A phenylalanine sat at the centre of this site, on a strand that paired with the binder's first strand while the aromatic ring met the binder's second helix. The target was a zinc finger CHC2-type domain-containing protein from a Nitrospirota bacterium, and the design was a 77-residue minibinder. All structures and binding effects here were predicted, and none was measured.

Target sequence: MAVIPAGPESFLINTIFEYKIMPPYNSALEDIKSRLDIVDIVSEYVALKKAGQNYKGLCPFHTEKTPSFMVSPSKQIFHCFGCGSGGDIFTFLTRHENLSFNEAAIILAPQPRGSELS

Starting binder: PPPIREYNVRAELQRGNRIRVVIRAIDERGNVTPIVFIAHVKDNLRRIVAELDLPQEVKEVTLMLMLMARLEARRRQ

Predicted structure:
Amino acid sequence: MAVIPAGPESFLINTIFEYKIMPPYNSALEDIKSRLDIVDIVSEYVALKKAGQNYKGLCPFHTEKTPSFMVSPSKQIFHCFGCGSGGDIFTFLTRHENLSFNEAAIILAPQPRGSELS
Amino acid sequence: PPPIREYNVRAELQRGNRIRVVIRAIDERGNVTPIVFIAHVKDNLRRIVAELDLPQEVKEVTLMLMLMARLEARRRQ
């Protein structure tokens, strides 16, 4: 007895991410972040090696040959001693997202008018 | 219109590295107003979300779910 697929969507390898937000609006992002592990997420982008209680690698946000990018599992933050970047999972993902648009440095500063056009 | 009781935000990774987003605003009477759009995993997701006329926390959640969908697309490559 074989299950017959209903159509092309039955073969999709889709991942659904869903969240219900109810007033007051002040805790939903923190709840989502608390369910994630920064080491797991960052390791998809940066080759990490354990260094004491932290993890260490080459920073994806600037060019370097000596690892200065640190990830703390206990604090759930990253910090780069080379370029000063740091923050939580959301900060990491949003900064990494904008590297493809030549706007990574602008994310840390007020947006100039021209940066929204490209 | 009645006050919004909740938002349901859904981001789904689809074939072709697309992210389908459905945001359902549900008012106190149970009426649903959907916002639906498709983005590519390589789009400027922050800019797309920033232009939505929605509460800031709803936009932040939407962006986070879309970034998770992008991460899943990366994991499958």
């Amino acid at each position: 007895m074989a299950v017959i697929p209903a159509g092309p969507e039955s073969f999709l390898i889709n991942t659904i991410f869903e969240y219900k937000i109810m007033p007051p609006y002040n805790s939903a992002l923190e709840d989502i972040k608390s369910r994630l592990d920064i080491v797991d997420i960052v390791s998809e982008y940066v080759a990490l090696k354990k260094a004491g209680q932290n993890y260490k690698g080459l920073c994806p946000f600037h060019t370097e040959k000596t690892p200065s990018f640190m990830v703390s599992p206990s604090k759930q933050i990253f910090h780069c001693f080379g370029c000063g970047s740091g923050g939580d999972i959301f900060t990491f993902l949003t900064r990494h997202e904008n590297l493809s648009f030549n706007e990574a440095a602008i994310i840390l500063a007020p947006q100039p008018r021209g940066s929204e056009l490209s | 219109p009645p006050p919004i009781r909740e938002y349901n935000v859904r981001a789904e990774l689809q074939r072709g590295n697309r992210i389908r987003v459905v945001i359902r605003a549900i008012d106190e009477r149970g009426n649903v107003t959907p916002i639906v759009f498709i983005a590519h995993v390589k789009d400027n997701l922050r800019r797309i979300v920033a232009e939505l006329d929605l509460p800031q926390e709803v936009k932040e959640v939407t962006l986070m779910l879309m970034l998770m969908a992008r991460l899943e697309a990366r994991r499958r490559q």

Binder residues 7, 9, 11 and 13 made the backbone hydrogen bonds between the strands. Along the binder's second helix, Leu65, Met68, Ala69 and Glu72 surrounded that phenylalanine, target Phe17, while Val61, Met64 and Leu71 lay against the target's helices.

Round 1 combined L65Y and M68Y, and predicted affinity fell sharply. Both tyrosines kept the old contacts, with Tyr65 adding target Phe11, Tyr19 and Ile32, and Tyr68 adding Leu93. Binder Tyr7, Glu57 and Val61 each lost some packing. Two bulky rings with polar hydroxyls may have been too much for this hydrophobic patch. The starting design remained the parent, the best so far.

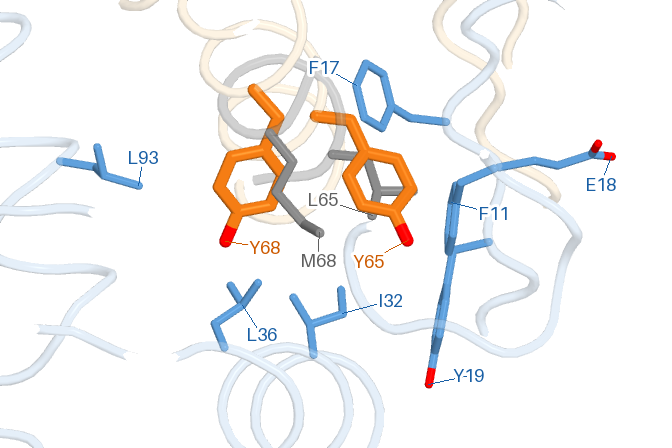
L65Y and M68Y near target Phe17, Tyr19 and Leu36, with old side chains gray, new ones orange and target residues blue. The close-ups each come from a single predicted structure, whose polar contacts are dashed; the description keeps to bonds found in a majority of the models.

In round 2, D43K, L45F and M68F gave a poorer predicted binder. Loop residue 43 still only grazed target Glu97, and residue 45, in the first helix, kept its backbone hydrogen bond to it. Phe68 additionally reached target Ile32, but binder Val61, Met64 and Leu71 lost contacts. A rigid ring may have fitted less easily than flexible methionine, though that replacement was not tested alone.

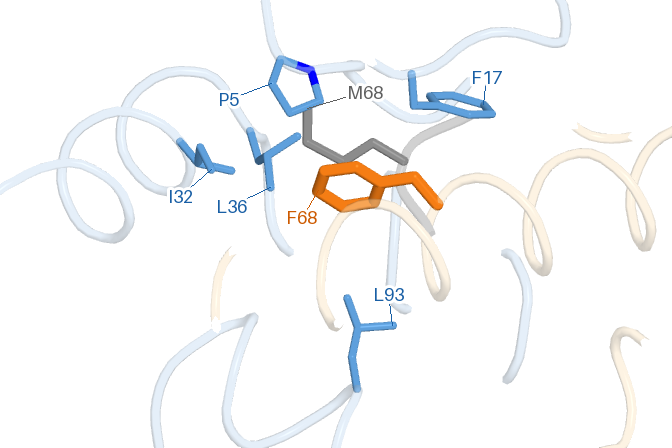
M68F among target Phe17, Ile32 and Leu36.

Round 3, with A11G and M68W, scored far below the parent. Gly11 preserved the strand's backbone bond to target Phe17. Trp68, however, left target Phe17 and Leu36 for Ile4, and the binder shifted. The indole was probably too large for the methionine's space, and glycine may also have loosened the strand.

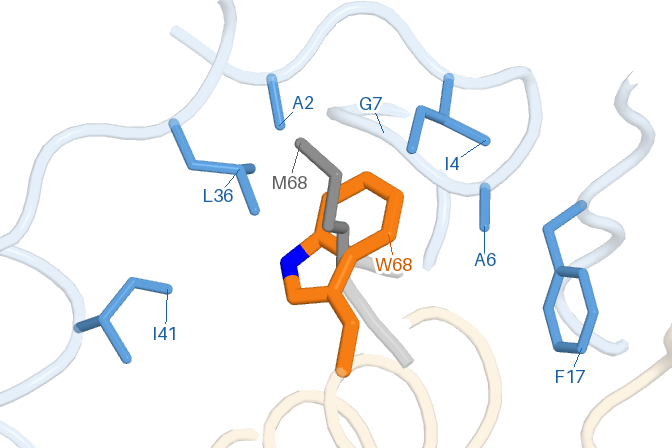
M68W with target Ile4, Phe17 and Leu36.

Round 4 introduced E60D and L71I, and predicted affinity increased. Both positions lay on the second helix. The shorter Asp60 kept target Leu29 and added Phe90, while Ile71 kept target Ile41, Glu44 and Tyr45 and added Leu93. Binder Arg76 also picked up target Phe11. Either replacement could have seated the helix more snugly, and both were carried into the new parent.

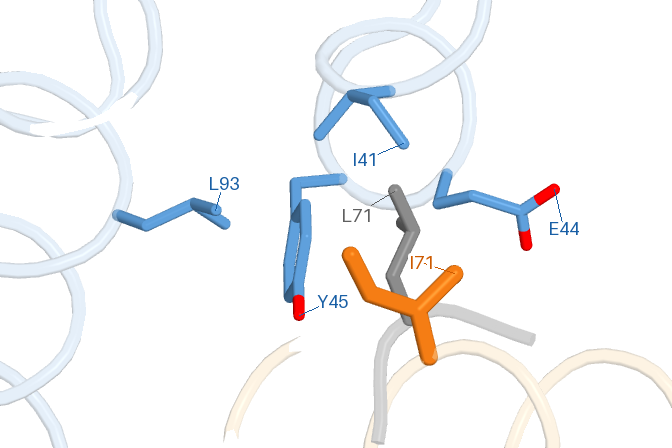
L71I beside target Ile41, Glu44, Tyr45 and Leu93.

The replacements in round 5, R24A, N44D and D60E, were predicted to impair binding severely. Binder position 24 had no stable contact either way. Loop residue Asp44 still touched target Phe101 but put a negative charge near target Glu97, a likely source of repulsion. Glu60 gave up target Phe90, and binder Asn8 lost its hydrogen bond to target Glu18.

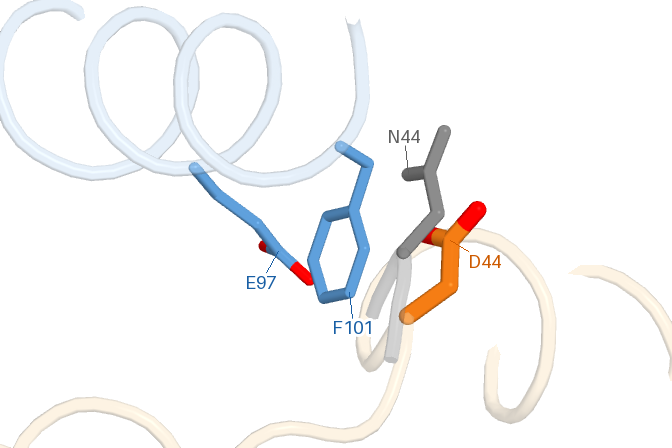
N44D next to target Glu97 and Phe101.

Round 6 tried L45V, K59T and D60W, and predicted affinity decreased steeply. Trp60 traded target Phe90 for Leu93 and Thr94, the binder moved, and its residues 45 and 46 both lost their backbone bonds to target Glu97. Position 59 stayed off the interface. The large tryptophan may have levered the binder out of place, though Val45 could have contributed.

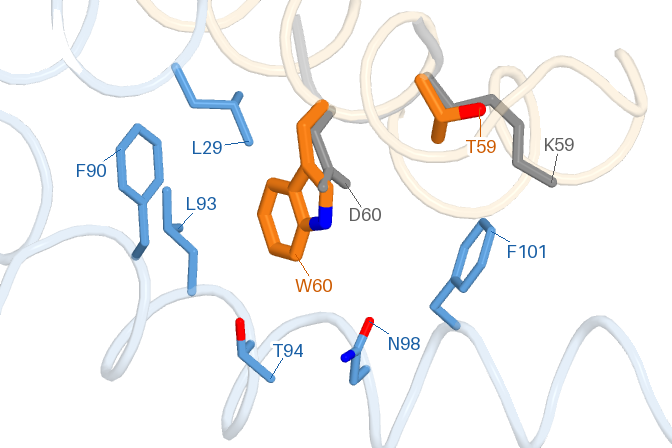
D60W and K59T near target Leu29, Phe90, Leu93 and Thr94, with the parent overlaid on the new pose.

With D60E, I71L and R76Q, round 7 scored below the parent. The first two replacements undid round 4, removing the contacts those positions had gained with target Phe90 and Leu93. Binder Arg76 had touched target Phe11 and hydrogen-bonded to Ile13 and Thr15, whereas the shorter glutamine merely brushed Thr15. Any of these losses could have mattered.

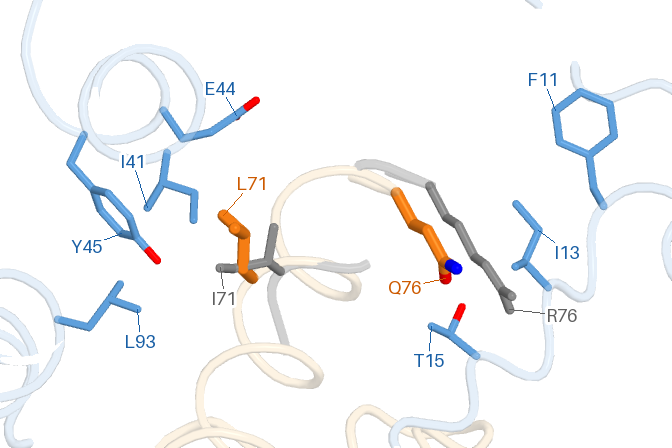
I71L and R76Q with target Phe11, Thr15, Ile41 and Leu93.

Round 8 brought I4P, E51G and E57K, which together were predicted to improve binding. Binder Ile4 had lacked a steady partner, but Pro4 rested against target Pro23. Lys57, early in the second helix, kept target Tyr25 and Asn26 while giving up the glutamate's hydrogen bonds to the backbone of Ser27 and Ala28. Position 51 made no lasting contact. Proline may have helped by packing and by stiffening its loop, but the contacts did not clearly explain the gain. All three joined the parent.

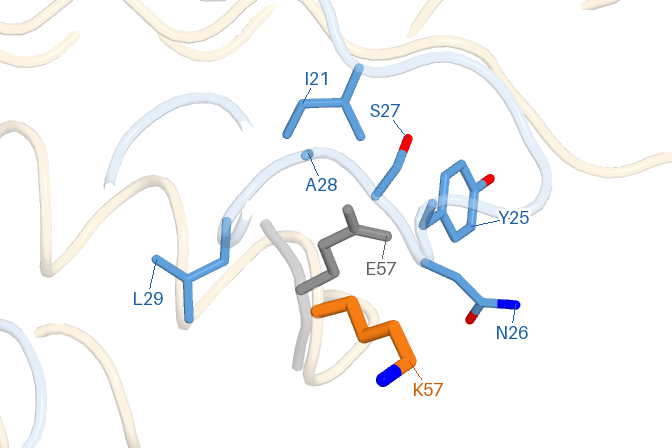
E57K beside target Tyr25, Asn26, Ser27 and Ala28.

In round 9, E12N and H40V lowered predicted affinity. On the binder's first strand, Glu12 had hydrogen-bonded to target Asn14, while the shorter Asn12 touched only Ile16. That lost bond was a plausible cause, although Val40, away from the target on the third strand, might have affected the fold.

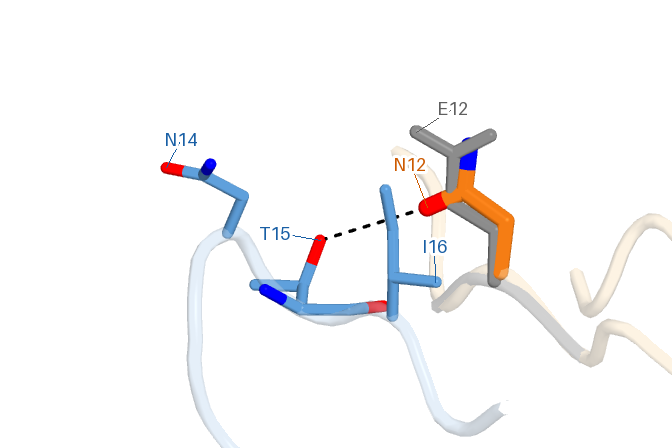
E12N with target Asn14, Thr15 and Ile16, the parent overlaid on the new pose.

Round 10 paired R74M with R75A and produced a much poorer predicted binder. Near the end of the second helix, Met74 still lay against target Tyr45 but lost the arginine's hydrogen bond to the Glu44 backbone. Ala75 lost the salt bridges to target Asp40 and Glu44. This acidic patch appeared to favor long, positively charged partners.

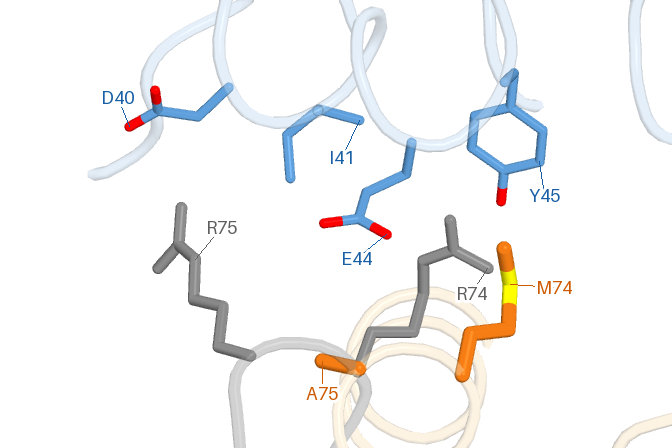
R74M and R75A facing target Asp40, Glu44 and Tyr45.

For round 11 the replacements were R5E, R46E and L63F, and predicted affinity fell a long way. Glu5 kept its backbone bond to target Tyr25, and Phe63 stayed on target Phe90. Glu46 retained its backbone bond to target Glu97 but lost the arginine's packing on Thr94 and Glu97 and its hydrogen bond to Asn98. An acid so near Glu97 may have been unfavorable, and binder Ile71 also lost target Tyr45.

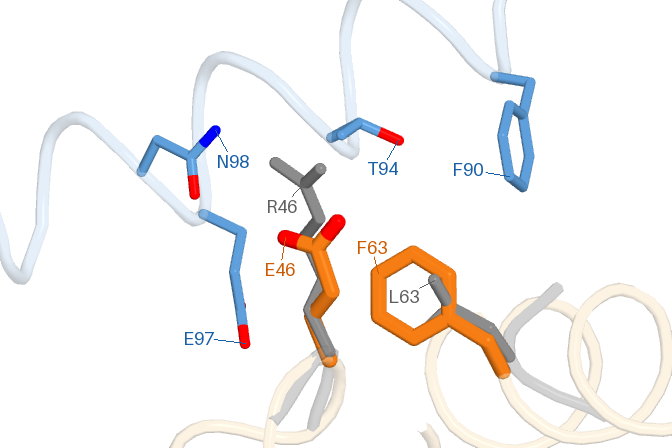
R46E and L63F near target Phe90, Thr94, Glu97 and Asn98.

Round 12 combined R46A and L65F, and predicted affinity rose. Ala46 kept both the backbone bond and packing with target Glu97, suggesting that arginine was not essential there. Phe65 held target Phe17 and Glu18 and extended to Tyr19 and Ile32, plausibly filling hydrophobic space that leucine had left open. Binder Arg10 also gained a salt bridge to target Glu18. Tyr65 had reached similar residues in round 1, so that result may have reflected its hydroxyl or the accompanying Tyr68. Both new replacements were carried forward.

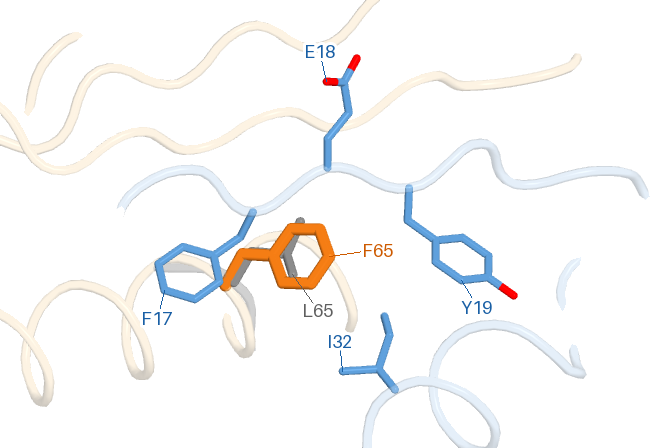
L65F among target Phe17, Glu18, Tyr19 and Ile32, with the parent overlaid on the new pose.

P4A and R15Y, in round 13, were predicted to impair binding. Ala4 lost the proline's contact with target Pro23 and took over binder Arg5's backbone bond to target Tyr25, while binder Pro55 came off that tyrosine. Position 15 had no steady contact before or after, so the rearranged loop seemed the likelier cause.

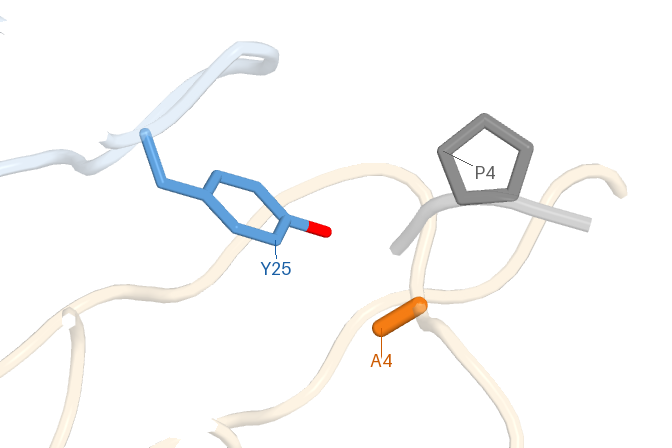
P4A next to target Tyr25, with the parent overlaid on the new pose.

Round 14 tested P4F and I71N and scored far below the parent. Phe4 left target Pro23 and only skimmed Tyr25. Asn71 hardly reached target Ile41, Glu44 and Tyr45, where isoleucine had packed. A small polar amide probably suited that spot poorly, but the loss of proline could have shared the blame.

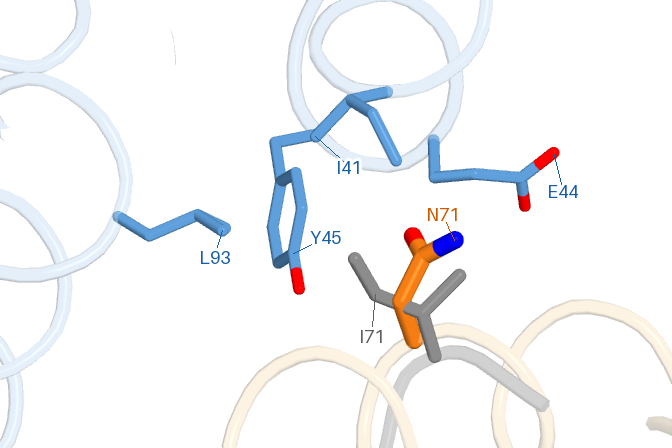
I71N beside target Ile41, Glu44 and Tyr45.

In round 15, D60Y and R75N made a far poorer predicted binder. In the parent, Asp60 had touched target Phe90 and Arg75 had formed a salt bridge with target Glu44. The variant could not be placed reliably, so crowding at 60 and loss of the charge pair remained guesses, albeit consistent with rounds 6 and 10.

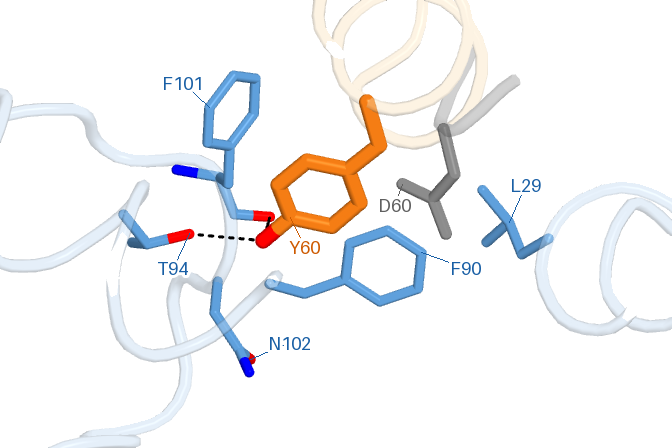
D60Y with target Leu29, Phe90 and Thr94.

Round 16 introduced E6D and P55I, and predicted affinity decreased greatly. Binder Glu6 had lain against target Met22, and loop residue Pro55 against target Tyr25. The modelled arrangement was too uncertain to yield new contacts. Removing proline may have loosened the loop leading into the second helix, but the cause was unresolved.

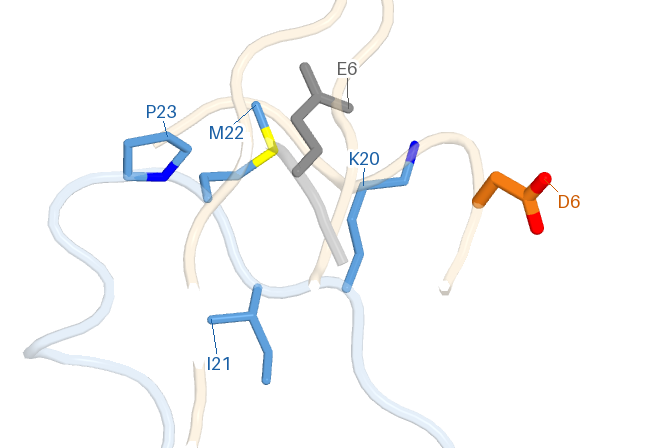
E6D near target Lys20, Ile21, Met22 and Pro23, with the variant overlaid on the parent's pose.

The best design overall came from round 12. It carried I4P, R46A, E51G, E57K, E60D, L65F and L71I, had a confidently modelled interface, and was a far better predicted binder than the start.

Final binder: PPPPREYNVRAELQRGNRIRVVIRAIDERGNVTPIVFIAHVKDNLARIVAGLDLPQKVKDVTLMFMLMARIEARRRQ

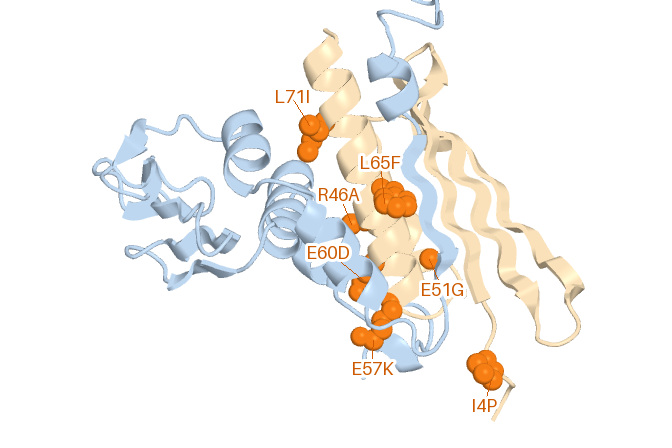
The final complex, with the target pale blue, the binder pale orange and side chains that differ from the start as orange spheres.

Taken together, the predictions favored a binder whose residues 7 to 13 paired with the target strand around Phe17, with a hydrophobic helix face alongside. On that face they favored Phe65 reaching target Tyr19 and Ile32, flexible Met68 against target Phe17 and Leu36, and branched Ile71 against target Ile41 and Tyr45, supported by the unchanged Val61 and Met64. Around the rim, they favored proline at 4, a short aspartate at 60, arginines at 74 and 75 facing target Glu44, and backbone bonds from binder residues 45 and 46 to target Glu97. They disfavored aromatic rings at binder positions 60 and 68, a small polar residue at 71, and new acids at 44 or 46. Because replacements always came in groups, each single-position preference remained an inference.